Designing a minibinder for a muconolactone isomerase domain

Our target is a bacterial muconolactone isomerase domain-containing protein, possibly just one domain of it. The site lies mainly along a helix, with small alanines at one end and a mix of hydrophobic and charged side chains toward the other.

Here is the target: MQFLTLTRRQTDSFAGAEFAARMDEEVEQARALYGQGFIRQIWHRCDVEGACILIEADCEANVREKLNTLPLFQAGMLDVSIIPLKPYAGFSAQRAPERVAATRRVSRA

And here is our starting binder, 76 residues long: SNYDNYDALTPEQRLSYEGMFLYLFQYFQEELFKHIDEYESGESGLSDKAYEANYEFYYDKMMKYQRLYEDYVRRR

Folding the sequences together gives this model.
Amino acid sequence: MQFLTLTRRQTDSFAGAEFAARMDEEVEQARALYGQGFIRQIWHRCDVEGACILIEADCEANVREKLNTLPLFQAGMLDVSIIPLKPYAGFSAQRAPERVAATRRVSRA
Amino acid sequence: SNYDNYDALTPEQRLSYEGMFLYLFQYFQEELFKHIDEYESGESGLSDKAYEANYEFYYDKMMKYQRLYEDYVRRR
């Protein structure tokens, strides 16, 4: 199951030095989670200081558990949203349409 | 750390760590320059002692990842 996690750094509540103190451990742990297949992709956001993370996990509780191994998540330094995802239904129409029934039975009493 | 033993890494792992070191070097370099600019402008509000402590932290981290990056590039 996939989840999209959006983070925003709480730069109004924490000084830059507090982020910097955790940054190299954050990167190393994110790389470990990527190697485990938990993080499928991660991007820096261009709209705010934060990240967009595509996650593969069984449920939201597992998402939160693994994210809490990251220093910035553990320290409560991020505003975090977790959005569960499902496949886009419009792509199911890419199969060749089955023939519409050539004959319909019309039932009227 | 796994990157301390270069010879045990695959070529793919070596390139991946090289990229990580370059990123962390640039990150701490940027933090150092921001720290200097904020102190010189008066925006930081830090004492000289706090400024020097933060400066040393950013500088030491920047130098660590610069050396790691250069070592990986040399061995490439």
């Amino acid at each position: 199951m996939q989840f999209l996690t959006l983070t925003r750094r709480q730069t109004d509540s924490f000084a830059g030095a507090e982020f910097a103190a955790r940054m190299d451990e954050e990167v190393e742990q994110a790389r470990a989670l990527y190697g485990q297949g938990f993080i499928r992709q991660i991007w820096h956001r261009c709209d705010v200081e934060g990240a967009c993370i595509l996650i593969e996990a069984d449920c939201e509780a597992n998402v939160r558990e693994k994210l809490n191994t990251l220093p910035l998540f553990q320290a409560g330094m991020l505003d975090v949203s977790i959005i569960p995802l499902k496949p886009y239904a419009g792509f199911s129409a890419q199969r060749a349409p089955e023939r519409v029934a050539a004959t319909r039975r019309v039932s009227r009493a | 750390s796994n990157y301390d033993n270069y010879d045990a890494l695959t070529p793919e792992q070596r390139l991946s760590y090289e990229g990580m070191f370059l990123y962390l070097f640039q990150y701490f370099q940027e933090e150092l320059f921001k720290h200097i600019d904020e102190y010189e402008s008066g925006e930081s509000g830090l004492s000289d002692k706090a400024y020097e402590a933060n400066y040393e932290f950013y500088y030491d981290k920047m130098m660590k990842y610069q050396r790691l990056y250069e070592d990986y590039v040399r061995r490439r």

The binder meets the site mainly with two helices. Every structure and outcome we discuss is computed rather than measured, so take the effects on binding as plausible guesses.

1. We begin in the binder's first helix, with tryptophan in place of Tyr23 and tyrosine in place of Phe28. The old rings rest against target Val27 and Ala20, respectively. Predicted affinity rises, and this becomes the current lead. The tryptophan lies against target Met23, while the tyrosine touches target Ala20 and Asp24 and hydrogen-bonds to their backbone. Its added hydroxyl plausibly helps, though we cannot divide the credit.

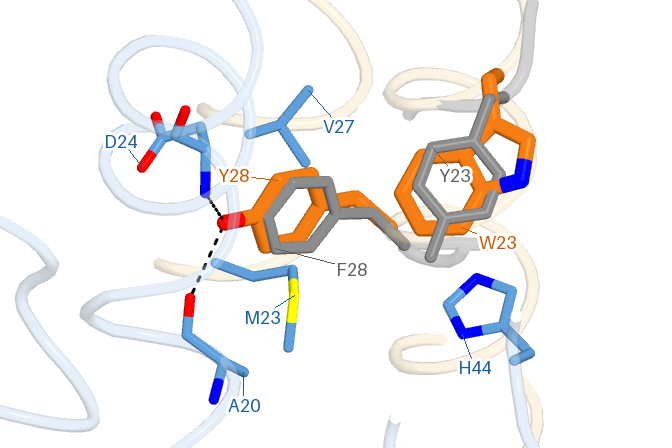
Tryptophan in place of Tyr23 and tyrosine in place of Phe28, with old side chains gray, new ones orange, and target Ala20, Met23, Asp24, Val27 and His44 blue. The close-ups each come from a single predicted structure, whose polar contacts are dashed; the text follows the consensus of the predictions, so the two can differ.

2. Next come glutamine in place of Tyr17 and tyrosine in place of Leu24, first-helix residues that touch target Arg31 and Asp24, respectively. The result is a far poorer predicted binder, with no reliable placement on the target. A ring may crowd the leucine's space, but either mutation could be responsible.

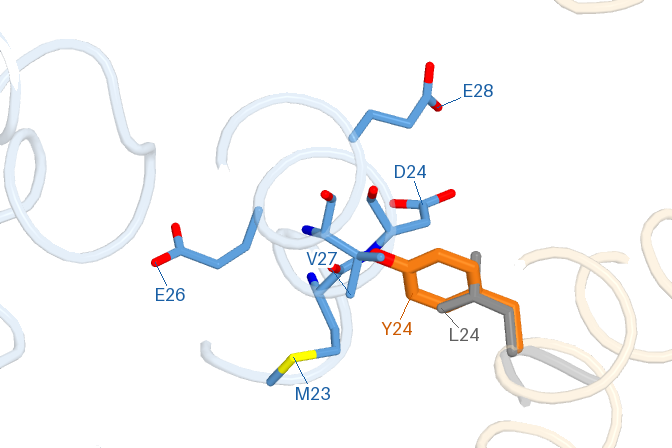
Tyrosine in place of Leu24, overlaid on the earlier pose, with target Met23, Asp24, Val27 and Glu28.

3. Now consider asparagine in place of Tyr17 and phenylalanine in place of Trp23, whose rings meet target Arg31 and Met23. This pair is inferior by the score. The asparagine only grazes Arg31, the phenylalanine only grazes target Val27, and Arg31 trades its hydrogen bond with binder Ser16 for one with the backbone of binder Leu15. The smaller side chains probably cover less surface.

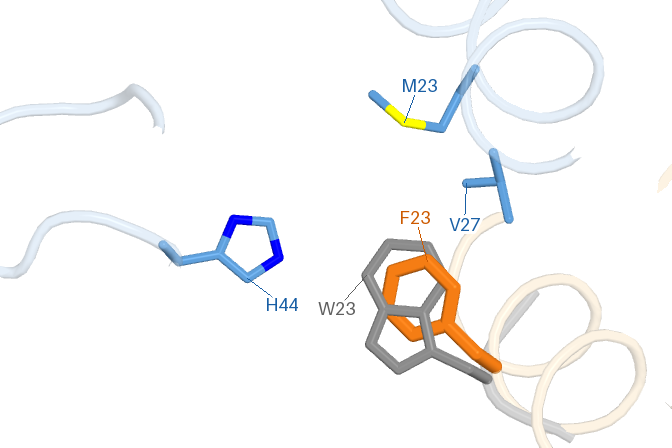
Phenylalanine in place of Trp23, with target Met23, Val27 and His44.

4. At the same positions, facing target Arg31 and Met23, we have glutamate in place of Tyr17 and valine in place of Trp23. Predicted affinity falls sharply, and the binder's position becomes uncertain. Glutamate could in principle pair with arginine, but losing both rings may cost more.

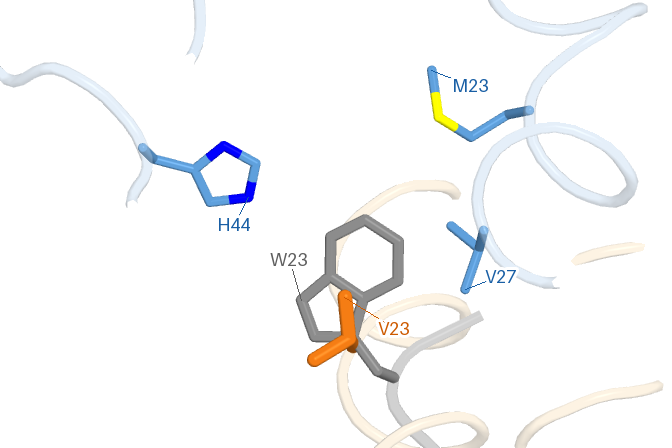
Valine in place of Trp23, with target Met23, Val27 and His44.

5. This round puts asparagine in place of Leu24, which sits against target Asp24. The mutation is computed to be strongly unfavorable, and no trustworthy complex emerges. Since the two side chains are similar in size, the leucine's hydrophobic character or its greater liking for helices probably matters.

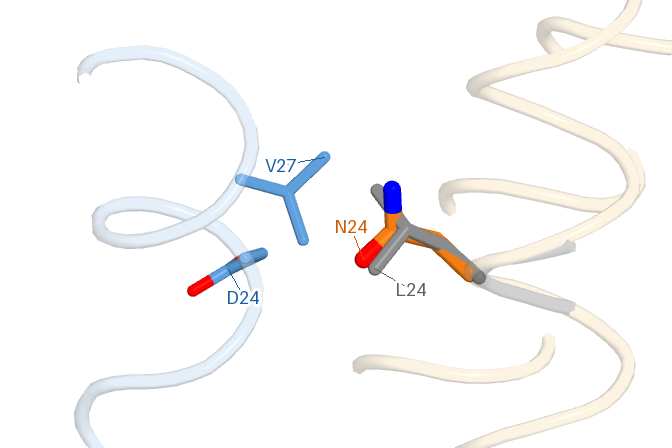
Asparagine in place of Leu24, overlaid on the earlier pose, with target Asp24 and Val27.

6. Take aspartate in place of Tyr17, beside target Arg31, and valine in place of Tyr27, which covers target Ala20 and Met23 from the first helix. The variant is far inferior by the score and cannot be placed reliably. Short side chains presumably cannot span what the rings cover, though we cannot tell which loss matters more.

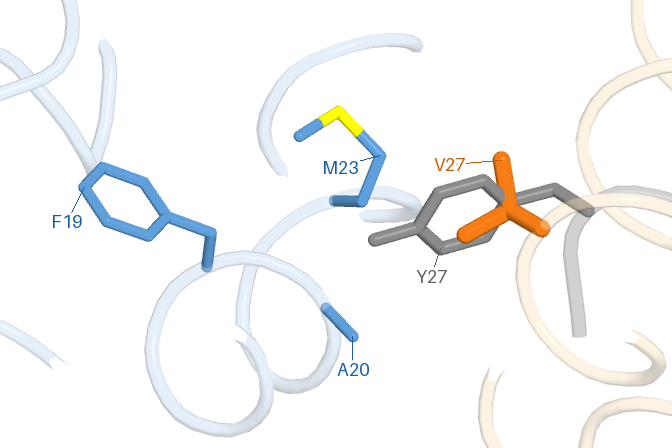
Valine in place of Tyr27, with target Phe19, Ala20 and Met23.

7. We move to the second helix for serine in place of Lys61, which leans on target Asp24 and forms a salt bridge with it. Predicted affinity falls. The serine makes no lasting contact with the target, although binder Trp23 picks up target Val27. The likely cost is the lost positive charge beside the aspartate.

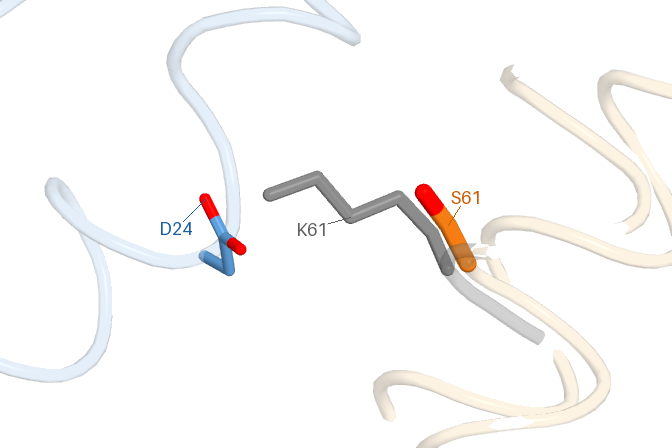
Serine in place of Lys61, with target Asp24.

8. Here we have arginine in place of Met20 and histidine in place of Tyr28. The methionine, in the first helix, lies across target Val27 and Arg31, and the tyrosine bonds to the target backbone at Ala20 and Asp24. Together the mutations are computed to be very unfavorable, leaving no dependable pose. The new arginine might repel Arg31, and histidine may fall short of the backbone.

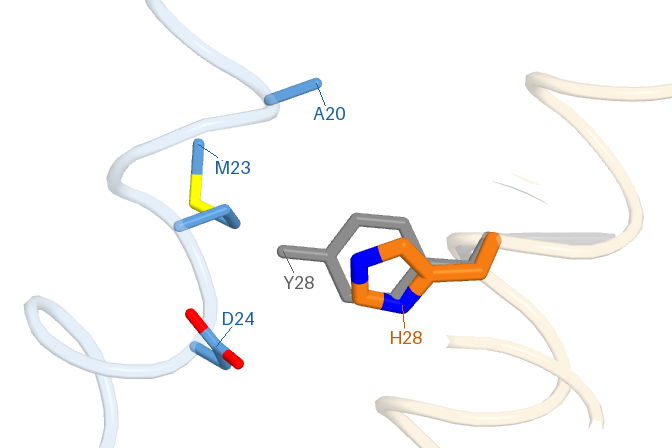
Histidine in place of Tyr28, overlaid on the earlier pose, with target Ala20, Met23 and Asp24.

9. What about arginine in place of Ser16 and phenylalanine in place of Tyr58? The serine hydrogen-bonds to target Arg31 from the first helix, and the tyrosine brushes target Ala17 and Ala20 from the second. We get a poorer predicted binder. The new arginine bonds to Arg31 through backbone, and the phenylalanine settles against both alanines. These contacts do not explain the decline, though repulsion between the arginines is possible.

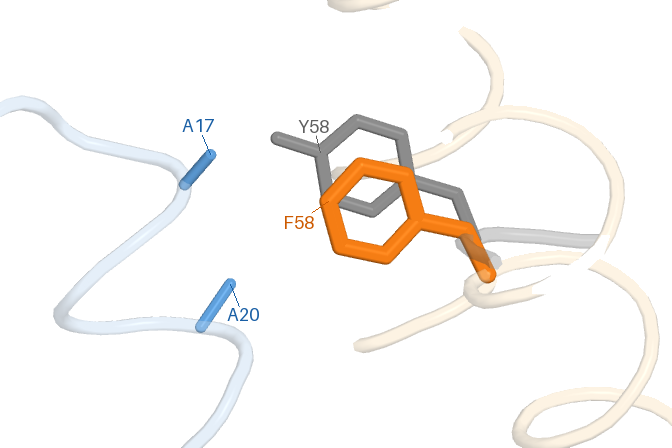
Phenylalanine in place of Tyr58, with target Ala17 and Ala20.

10. This round pairs glycine in place of Leu24, next to target Asp24, with tyrosine in place of Phe57, which meets target Ala21 from the second helix. Predicted affinity falls steeply, and the arrangement is too uncertain to read. Glycine removes the side chain and may loosen the helix, but the tyrosine could contribute too.

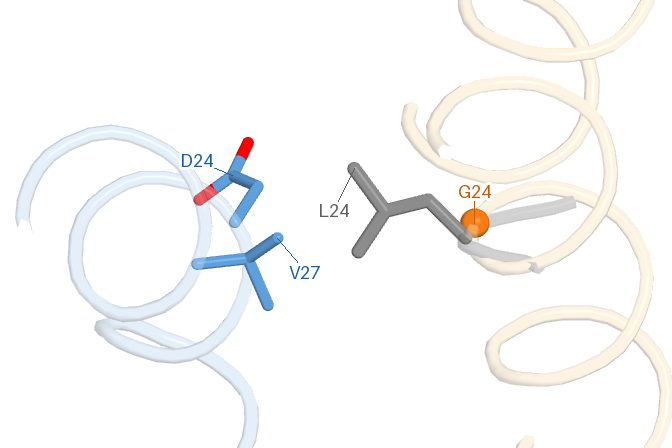
Glycine in place of Leu24, overlaid on the earlier pose, with target Asp24 and Val27.

11. Still working from the round 1 design, we have lysine in place of Tyr65, a second-helix residue that touches and hydrogen-bonds to target Asp24. This is superior by the score and becomes the current lead. The lysine forms a salt bridge with Asp24, which probably suits that acid better than a neutral hydroxyl. Binder Trp23 now reaches target His44, on a strand, and binder Tyr58 meets target Ala17 and bonds to its backbone. Meanwhile, binder Leu24 and Lys61 ease away from Asp24, and binder Tyr28 loses its bond to target Ala20.

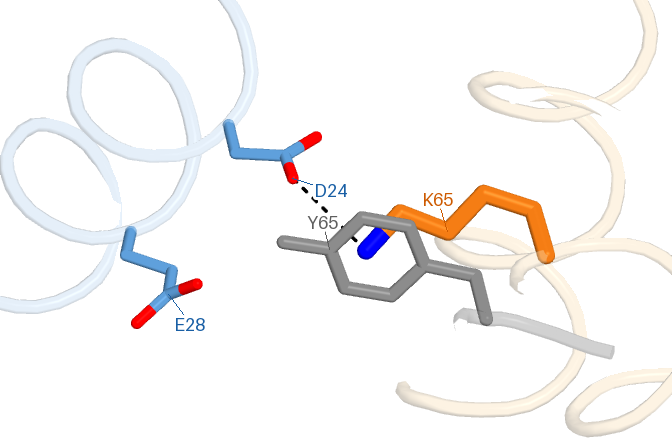
Lysine in place of Tyr65, with target Asp24 and Glu28.

12. Now methionine goes in place of both Ser1 and Phe57. The serine, in the opening loop, hardly reaches target Glu28, while the phenylalanine rests on target Ala20 and Ala21. The pair is computed to be favorable, and both join the current lead. Binder Met1 lies against Glu28, Met57 covers target Ala17 and Ala21, and binder Tyr28 gains contact with target Met23. Flexible hydrophobic chains may follow this surface more closely, though neither is tested alone.

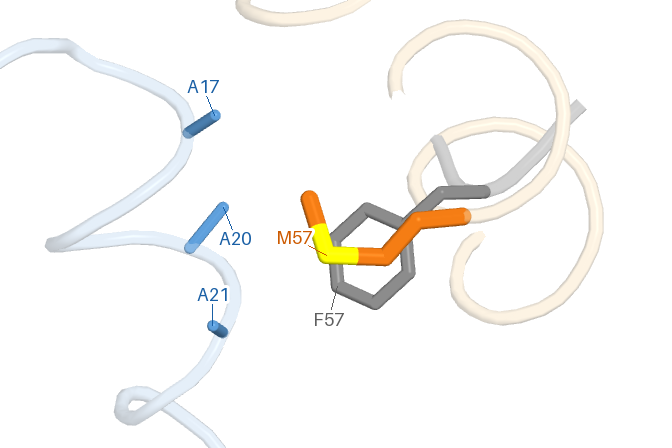
Methionine in place of Phe57, with target Ala17, Ala20 and Ala21.

13. Next is alanine in place of Tyr27, which covers target Ala20 and Met23 and bonds to the backbone of Ala20. This makes a much poorer predicted binder. The new alanine only skims Met23, although binder Leu24 gains contact there. A methyl group apparently cannot stand in for the ring and its hydroxyl.

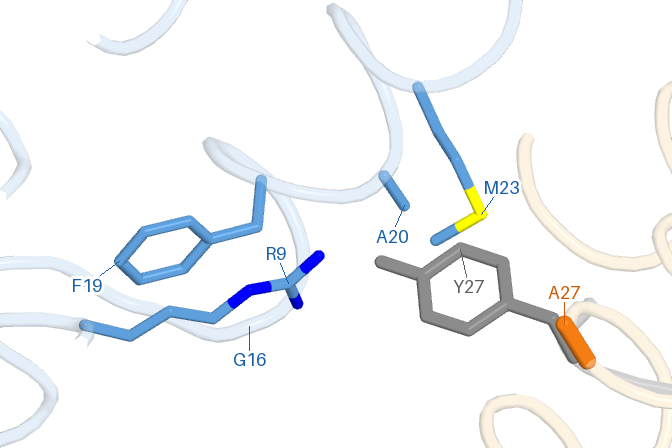
Alanine in place of Tyr27, with target Phe19, Ala20 and Met23.

14. Consider arginine in place of Leu24 and phenylalanine in place of Tyr58. The leucine now lightly touches target Met23, Asp24 and Val27, while the tyrosine covers target Ala17 and Ala20 and bonds to the backbone of Ala17. By the score, the variant is far inferior. Yet the arginine lies along Asp24 and Val27 and forms salt bridges with target Asp24 and Glu28. The phenylalanine keeps both alanines, but binder positions 58 and 27 lose their bonds to the target backbone. Those losses, or the cost of partly burying a charge, may outweigh the new bridges.

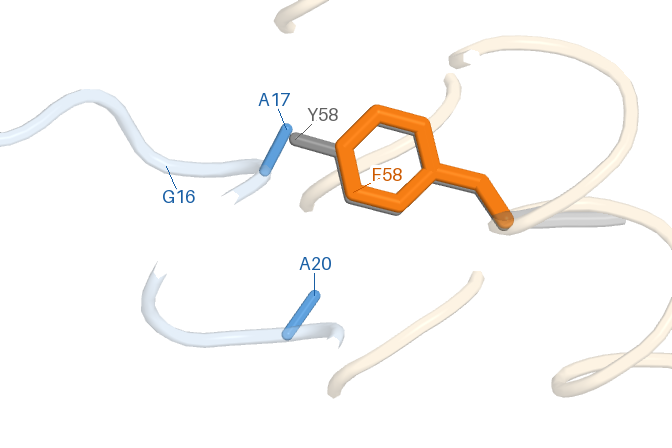
Phenylalanine in place of Tyr58, with target Gly16, Ala17 and Ala20.

15. We turn to alanine in place of Leu24 and methionine in place of Lys61. Both old residues make only glancing contact, the leucine with target Met23, Asp24 and Val27, the lysine with target Ala20, Ala21 and Asp24. Predicted affinity falls a long way, and no convincing placement is found. Such light contacts do not account for this; perhaps the leucine supports neighboring side chains and the lysine's charge acts at a distance.

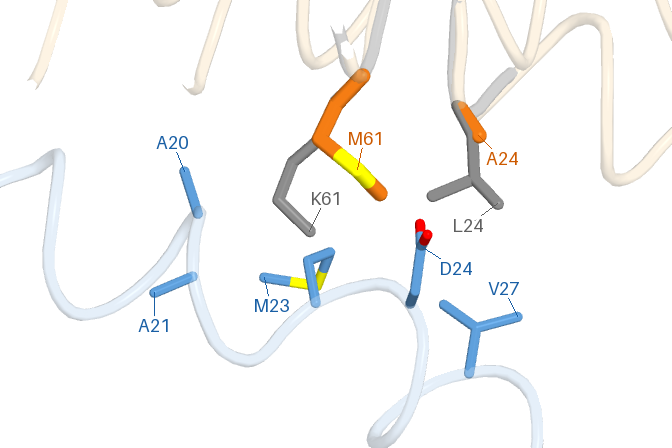
Alanine in place of Leu24 and methionine in place of Lys61, overlaid on the earlier pose, with target Ala20, Ala21, Met23, Asp24 and Val27.

16. This round puts leucine in place of Tyr28, which nestles against target Ala20, Met23 and Asp24 and hydrogen-bonds to the aspartate's backbone and side chain. The mutation is computed to be highly unfavorable. The leucine scarcely reaches Ala20. Binder Met57 loses target Ala21 as binder Lys61 picks it up, and binder Asn54 meets target Ala17. Leucine probably lacks both the reach and the polar tip for this spot.

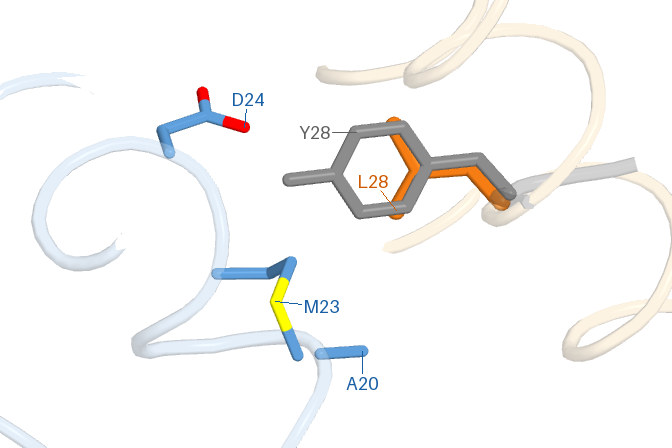
Leucine in place of Tyr28, with target Ala20, Met23 and Asp24.

17. Here tryptophan in place of Tyr27 accompanies leucine in place of Tyr28. Both tyrosines touch target Ala20 and Met23, and they hydrogen-bond to target Ala20 and Asp24, respectively. The outcome is a far poorer predicted binder. The tryptophan spreads over target Phe19, Ala20 and Met23 without the hydrogen bond, and the leucine again just grazes Ala20. Binder Met1 gains target Asp24 and binder Tyr3 and Tyr17 gain target Glu28, but binder Met57 and Tyr58 lose packing on the alanines. The larger ring seemingly cannot make up for the missing Tyr28.

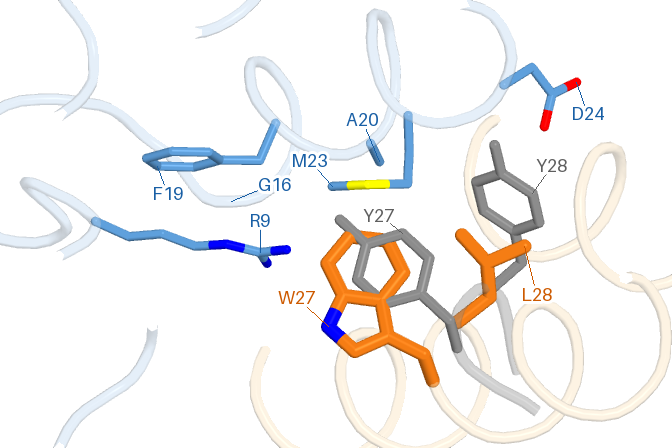
Tryptophan in place of Tyr27 and leucine in place of Tyr28, with target Phe19, Ala20, Met23 and Asp24.

The best design overall is therefore that of round 12, carrying Met1, Trp23, Tyr28, Met57 and Lys65. It is a far better predicted binder than the start, and its interface is modelled with confidence.

Here is its sequence: MNYDNYDALTPEQRLSYEGMFLWLFQYYQEELFKHIDEYESGESGLSDKAYEANYEMYYDKMMKKQRLYEDYVRRR

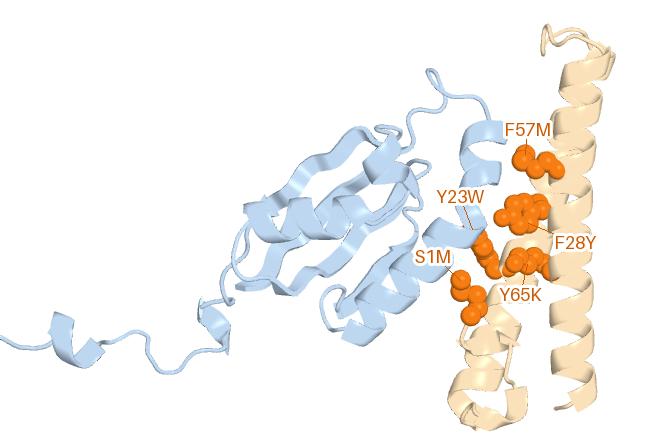
The final complex, with the target pale blue, the binder pale orange and side chains that differ from the start as orange spheres.

So what does this target want? The predictions favor tyrosines at binder positions 27 and 28, and probably 58, laying their rings over target Ala17, Ala20 and Met23 and hydrogen-bonding to the helix backbone. They favor lysines at binder positions 61 and 65, near target Asp24, and leucine at binder position 24 despite its light contact. On weaker evidence, from paired mutations, they favor binder Ser16, Tyr17 and Met20 around target Arg31, tryptophan at 23 against target His44, and methionines at 1 and 57 on the edges.

The predictions argue against shrinking the central rings, removing the positive charge near target Asp24, or putting a polar, tiny or bulky residue at binder position 24, even one that adds salt bridges.